How does a small protein cover a patch of leucines and phenylalanines without stranding the polar groups around it away from water? That is the problem posed by this site on a helix-turn-helix domain-containing protein from Bacillota. All structures and binding outcomes here are computed predictions, with no assay behind them.

Target sequence: MFAKIGFRIKQARINAQITQDTLAELIGCSTSFISRLECGKVSTSLETLLNISQVLNIGLEELLCDFLNFPDSVQTPTSYQILQIVNSLTPQQQSIVLQHLQGLLHWTE

Starting binder: SMTVSEAMADFDVAFQAYHDGLQAIDDAAERTVRGRRGRRRFRRRHRRQLDAIMIPILRHRLRRARRLLRAQ

Modelled complex:
């Protein structure tokens, strides 16, 4: 997913005919950050992605379309999707999922 | 009601958690799985599971933030 976002940023920058240095200057960040972002090596804020989209004169949804168009075979609440996955797992697999979810909960609380 | 700032911060928390989860999968593959083919299968399987959990959350939070930004 982050590699896809980075690719879309790179394509938009090339289409705007500016360098990584120029984009970094316009956004107020380092060229190294732009390079890592385009390679999918680093996360960033939605505000930064919005600023990039504005500088490159594209919609924010164009950068993030892979989230918006991600294949979803079930149009149900996220909790239902989590339940379907967990119910299909062995006890050992459920323990791994619980570990991941506990990490996420510490972040949202 | 949620402000645009709060909605954006809410997305950022989930977005960072997703990034860290992907990194943890890569690190686990390198630490615990022998062979390049085995590591590729391990990464593909766990990334698919993480995507199934995190992408609907990120999509919902992104749509909410976009709606609030457009309302300004």
């Amino acid at each position: 997913m982050f590699a896809k976002i980075g690719f879309r940023i790179k394509q938009a920058r090339i289409n705007a005919q500016i360098t990584q240095d120029t984009l970094a200057e316009l956004i107020g960040c380092s060229t190294s950050f732009i390079s890592r972002l385009e390679c999918g090596k680093v996360s960033t804020s939605l505000e930064t992605l919005l600023n990039i989209s504005q500088v490159l004169n594209i919609g924010l949804e164009e950068l993030l379309c892979d989230f918006l168009n991600f294949p979803d075979s079930v149009q149900t609440p996220t909790s239902y999707q989590i339940l379907q996955i967990v119910n299909s797992l062995t006890p050992q697999q459920q323990s791994i999922v619980l570990q991941h979810l506990q990490g996420l909960l510490h972040w949202t609380e | 009601s949620m402000t645009v700032s709060e909605a954006m911060a809410d997305f950022d928390v989930a977005f960072q958690a997703y990034h860290d989860g992907l990194q943890a999968i890569d690190d686990a593959a390198e630490r615990t799985v022998r062979g390049r083919r085995g590591r590729r299968r391990f990464r593909r399987r766990h990334r698919r599971q993480l995507d199934a959990i995190m992408i609907p959350i990120l999509r919902h939070r992104l749509r909410r933030a976009r709606r609030l930004l457009r309302a300004q």

The 72-residue minibinder meets the target with two helices. Each variant edits the working design, meaning the best binder so far, which at first is the starting sequence.

Q: Do M54F and A65Y, both in helix 2, compromise predicted recognition of the target?

A: Yes, modelled recognition suffers. Position 54 finds no lasting partner as methionine or phenylalanine. Tyr65 rests against the target's Leu46, which alanine only grazed, but the binder moves, separating its Tyr18 from target Phe67 and its Leu69 from target Leu50. The added bulk may cost more than it gains.

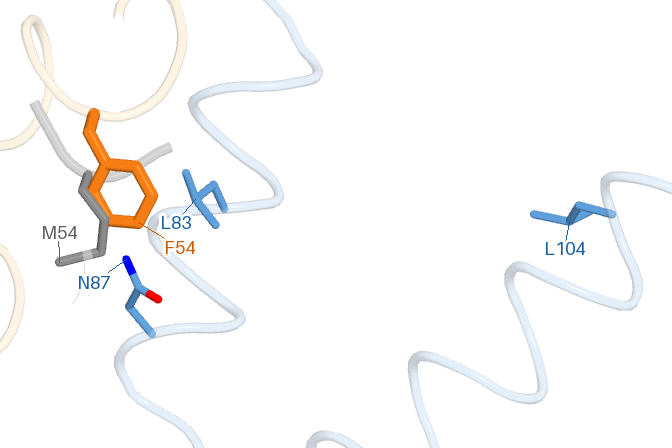
M54F near target Leu83, Asn87 and Leu104, with the old side chain gray, the new one orange and target residues blue. The close-ups each come from a single predicted structure, whose polar contacts are dashed; the text counts only contacts that most of the models share.

Q: Would I expect to regret ordering F11H and F15R in helix 1, with A52F in helix 2?

A: Probably; predicted binding gets far worse, and the complex cannot be modelled reliably. Phe11 lay against the target's Leu46, and Phe15 among its Phe2, Ile5, Thr44, Leu49 and Phe67. Ala52 had no regular partner. Polar or charged replacements plausibly suit these oily surroundings poorly.

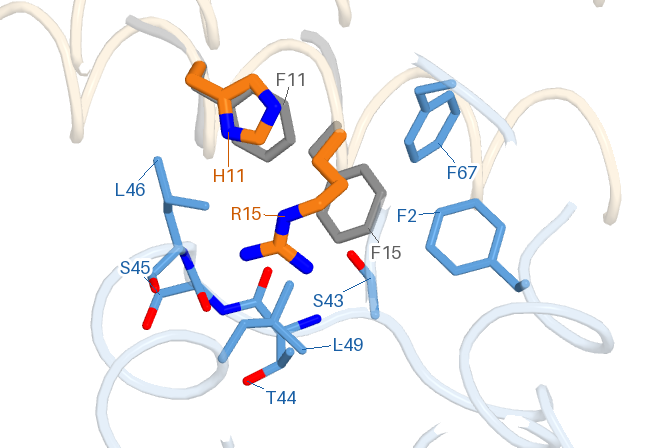
F15R and F11H laid onto the earlier design's pose, near target Phe2, Leu46, Leu49 and Phe67.

Q: Does the variant with F15M and L62W retain, exceed or fall short of the working design's predicted binding?

A: It falls short. Met15 keeps the target's Phe2 and Phe67 but lets go of Ile5, Thr44 and Leu49. In helix 2, Trp62 adds target Leu60 and Glu61 to leucine's partners, Leu46, Leu64 and Leu68, while the binder shifts and loses target Leu50. A flexible methionine may fill the ring's space less well.

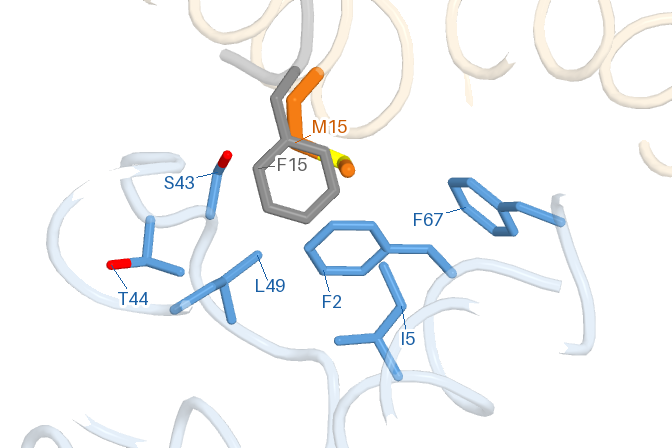
F15M among target Phe2, Ile5, Leu49 and Phe67.

Q: Is the variant with I53V and L62I, both in helix 2, predicted to bind more strongly?

A: No, it appears to bind more weakly. Val53 meets the target's Leu101, and Ile62 trades target Leu46 for Phe67. The repositioned binder gains a hydrogen bond from Arg63 to the target's Leu68 backbone but loses target Leu50. Isoleucine branches nearer the backbone than leucine, so shape may matter here.

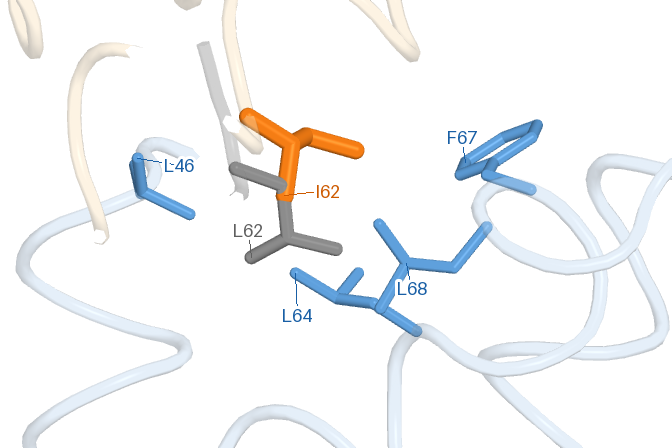
L62I beside target Leu46, Leu64, Phe67 and Leu68.

Q: Do V13R in helix 1, V33I in the loop and I55V in helix 2 compromise predicted recognition?

A: No, modelled recognition is about the same, and the working design stays. Arg13 only brushes the target's Pro91, and position 33 remains unengaged. Despite some movement of the binder, Val55 keeps isoleucine's contacts with target Met1, Phe67 and Phe70, suggesting room for variation among nonpolar side chains.

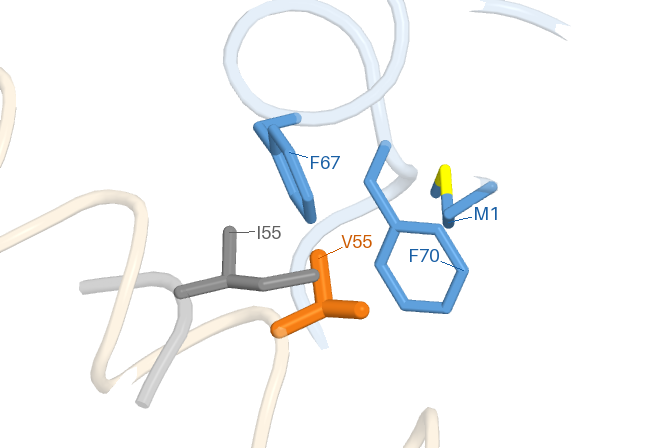
I55V with target Met1, Phe67 and Phe70.

Q: Would I expect to regret ordering F15Q, Y18F and R59E together?

A: Probably; predicted binding drops sharply, leaving no trustworthy model. Glutamine brings a polar amide to the Phe15 site, and position 18, beside the target's Met1, Phe2 and Phe67, loses its hydroxyl. In helix 2, Arg59 hydrogen-bonded to the backbone of target Phe67 and Phe70 and formed a salt bridge with Asp72. Glutamate could do neither.

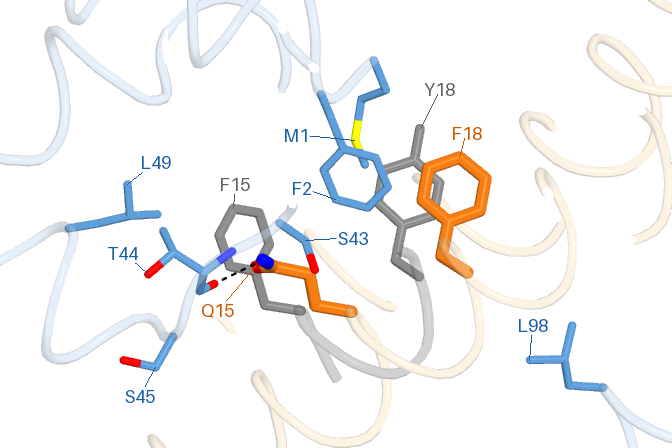
F15Q and Y18F near target Met1, Phe2, Thr44 and Leu49.

Q: With A52D and R59L, does predicted binding match, exceed or fall short of the working design's?

A: It falls far short, and the binder's placement is uncertain. Leucine could preserve Arg59's nonpolar contact with the target's Leu68, but not its hydrogen bonds or salt bridge. Asp52 also adds charge where alanine was, so either edit could be responsible.

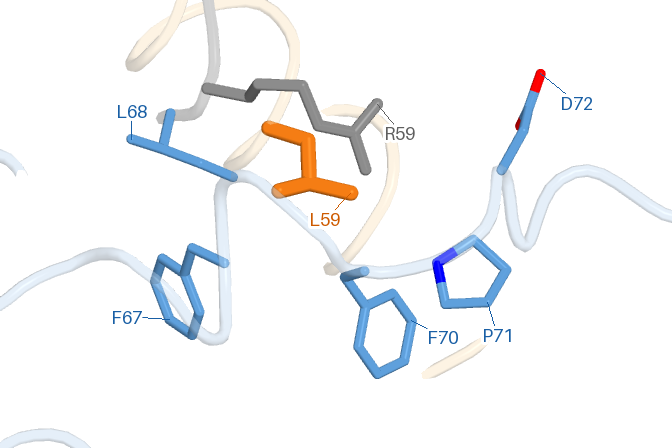
R59L near target Phe67, Leu68, Phe70 and Asp72.

Q: Is the variant with D12E and D20A, both in helix 1, predicted to bind more strongly?

A: No, it appears to bind far more weakly, with no dependable arrangement emerging. Asp12 sat against the target's Ser45 and hydrogen-bonded to its Leu46 backbone, whereas Asp20 had no lasting contact. Glutamate keeps the charge, but its extra length may overshoot that bond.

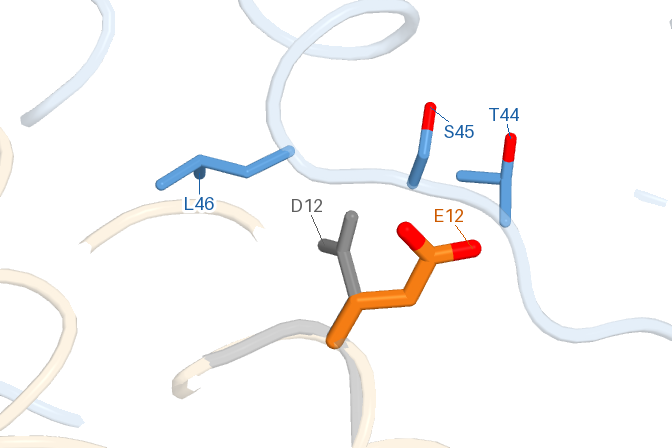
D12E laid onto the earlier design's pose, beside target Thr44, Ser45 and Leu46.

Q: Do F15Y and L69Y compromise predicted recognition?

A: Yes, modelled recognition weakens. Tyr69, in helix 2, still meets the target's Leu50. Tyr15 keeps target Ile5 and Thr44 and gains Ser43, but leaves Phe2, Leu49 and Phe67, perhaps because its hydroxyl prefers polar company. As the binder resettles, its Gln16 gains a hydrogen bond to target Ser43 and its His19 loses one to the target's Lys41 backbone.

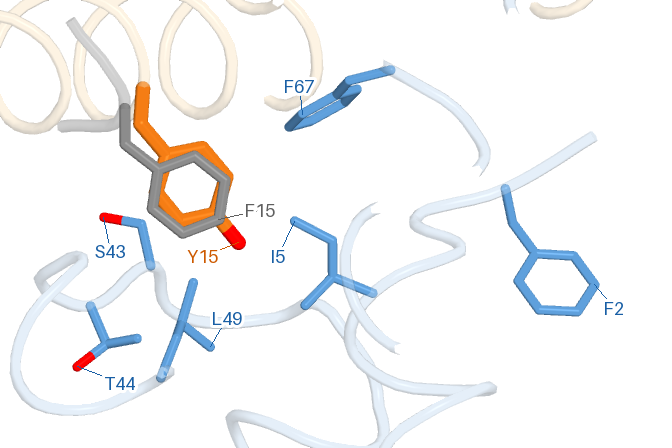
F15Y among target Phe2, Ile5, Ser43, Thr44 and Phe67.

Q: Would I expect to regret ordering A28D in helix 1, with V33G and I55L?

A: No, predicted binding improves, and this becomes the working design. Leu55 keeps the target's Met1, Phe67 and Phe70 and also reaches Val74, while the binder adjusts and brings Pro56 against target Phe70. Gly33 makes no regular contact. Broader nonpolar coverage may outweigh Asp28's like charge near target Glu109 and Arg59's lost bonds to target Phe70 and Asp72, though no edit is tested alone.

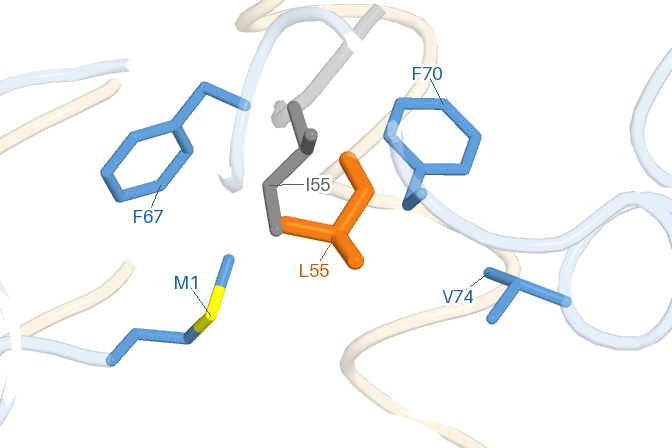
I55L with target Met1, Phe67, Phe70 and Val74.

Q: Does adding A52L and L58M, in helix 2, retain, exceed or fall short of the new working design's predicted binding?

A: It falls far short. Met58 touches the target's Phe67, as leucine did. Ala52 skimmed target Val74 and Ser79, whereas Leu52 meets Ile85 in a rearranged complex. The larger side chain may disturb the fit, but the contacts leave the size of the drop unexplained.

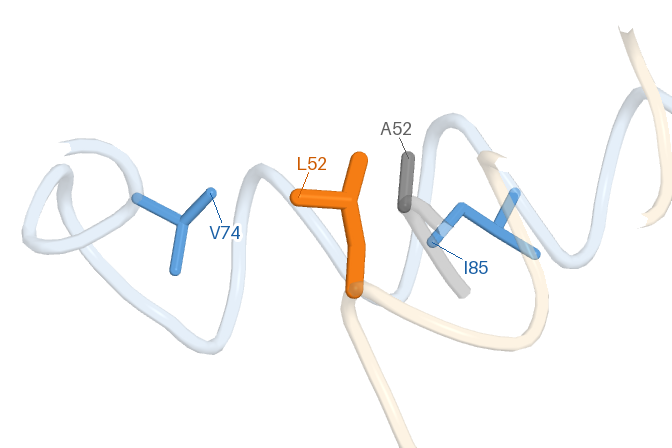
A52L near target Val74 and Ile85.

Q: Is the variant with D10A in helix 1, plus A52G and R59L, predicted to bind more strongly?

A: No, it appears to bind far more weakly, and its geometry is unreliable. Asp10 and Ala52 touched the target only lightly, while Arg59 lay along its Phe67, Leu68 and Phe70. Leucine lacks arginine's reach, and glycine may loosen helix 2.

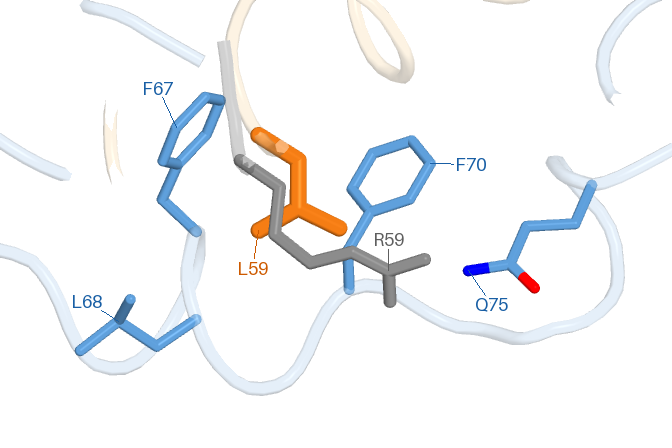
R59L near target Phe67, Leu68, Phe70 and Gln75.

Q: Do L58P and R70M, both in helix 2, compromise predicted recognition?

A: Yes, severely, and no credible complex is predicted. Leu58 leaned on the target's Phe67, and Arg70 formed a salt bridge with its Glu61. Methionine cannot pair charges, and proline, lacking a backbone amide hydrogen, may distort the helix.

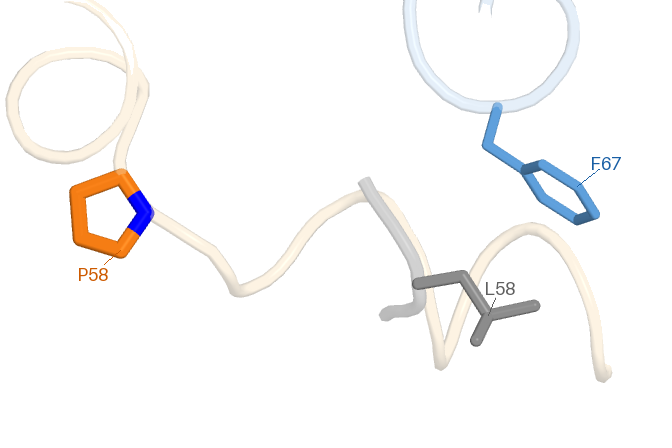
L58P laid onto the earlier design's pose, beside target Phe67.

Q: Would I expect to regret ordering F11L and R31E, both in helix 1?

A: Probably; predicted binding gets far worse, with no clear docking position. Leucine offers the target's Leu46 less surface than Phe11 did. Arg31 formed a salt bridge with target Glu109, which glutamate would be expected to repel. Either edit could contribute.

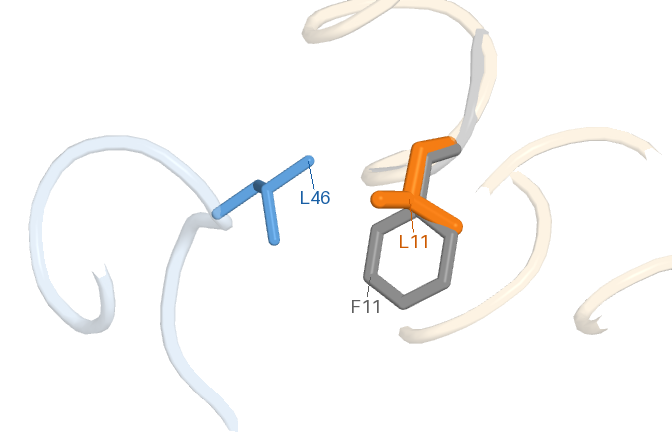
F11L laid onto the earlier design's pose, beside target Leu46.

Q: With D51E and A52R, does predicted binding match, exceed or fall short of the working design's?

A: It falls far short. Both original residues grazed the target's Val74, but the binder shifts and neither replacement finds a lasting partner. Long, charged side chains may sit poorly by this nonpolar residue, although such light contacts hardly explain so large a drop.

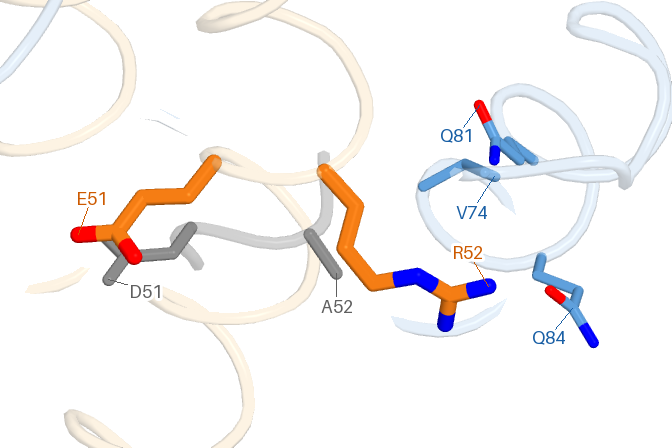
A52R and D51E near target Val74, Gln81 and Gln84.

Q: Is the variant with H46Q and R66L, both in helix 2, predicted to bind more strongly?

A: Yes, it appears to bind more strongly and becomes the working design. Gln46 gives up histidine's faint contacts around the target's Glu109, and the binder's Asp28, Phe42 and Ile53 also leave their target neighbours. Leu66 forfeits arginine's salt bridge with target Glu61, but still touches that residue and adds Leu60 and Leu68. Covering those leucines plausibly helps, though the edits are not separated.

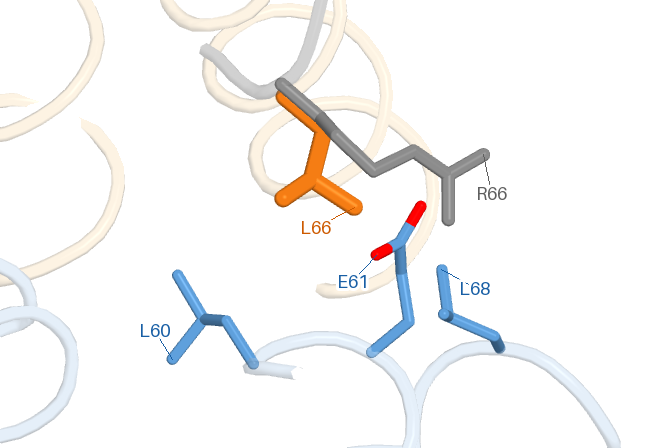
R66L with target Leu60, Glu61 and Leu68.

Q: Do A52W, R59T and L62Y compromise predicted recognition?

A: Yes, modelled recognition is far worse. Trp52 merely brushes the target's Thr76. Thr59 hydrogen-bonds to the target's Phe67 backbone but abandons Leu68 and Phe70, while Tyr62 adds target Leu60. The binder moves, pulling its Phe15 and Tyr18 off target Phe67 and its Leu55 off target Val74. Those losses may outweigh the gains.

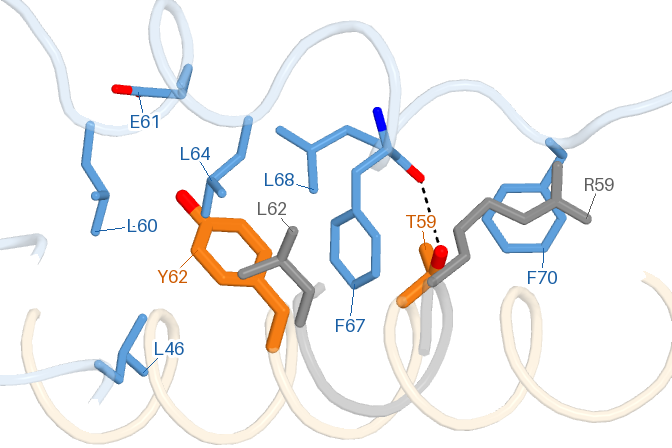
L62Y and R59T near target Leu46, Leu60, Phe67, Leu68 and Phe70.

The best design overall carries A28D, V33G, H46Q, I55L and R66L. It is predicted to bind far better than the start, with a confidently modelled interface.

Final binder: SMTVSEAMADFDVAFQAYHDGLQAIDDDAERTGRGRRGRRRFRRRQRRQLDAIMLPILRHRLRRALRLLRAQ

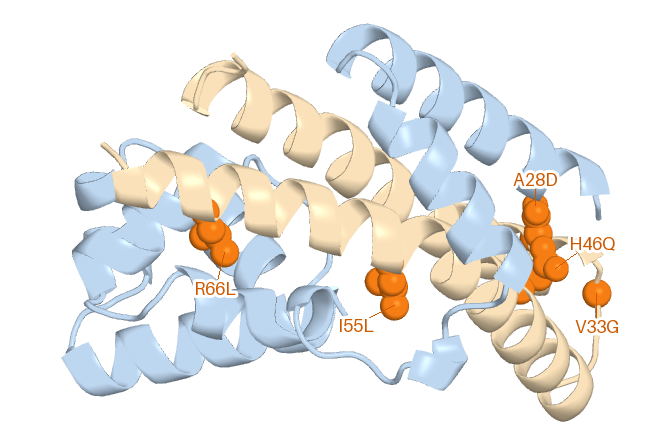
The final complex, with the target pale blue, the binder pale orange and side chains that differ from the start as orange spheres.

Because edits always come in groups, the preferences at individual positions are inferences. In binder helix 1, the predictions favor phenylalanine at 11 against target Leu46 and at 15 among target Phe2, Ile5, Leu49 and Phe67. A short aspartate at 12 bonds to the target's backbone, while Met8 covers target Leu46 and Glu47, and Tyr18, His19 and Leu22 surround target Phe2.

In binder helix 2, they favor leucines at 55, 58, 62, 66 and 69 across the target's nonpolar surface, with a long Arg59 along target Leu68 and Phe70 and Arg70 pairing with target Glu61. They weigh against replacing the binder's Phe15, Ala52, Arg59 or Leu62, lengthening Asp12, or putting proline at 58. What this target appears to want is closely fitted nonpolar coverage, with polar groups placed where they can reach a partner.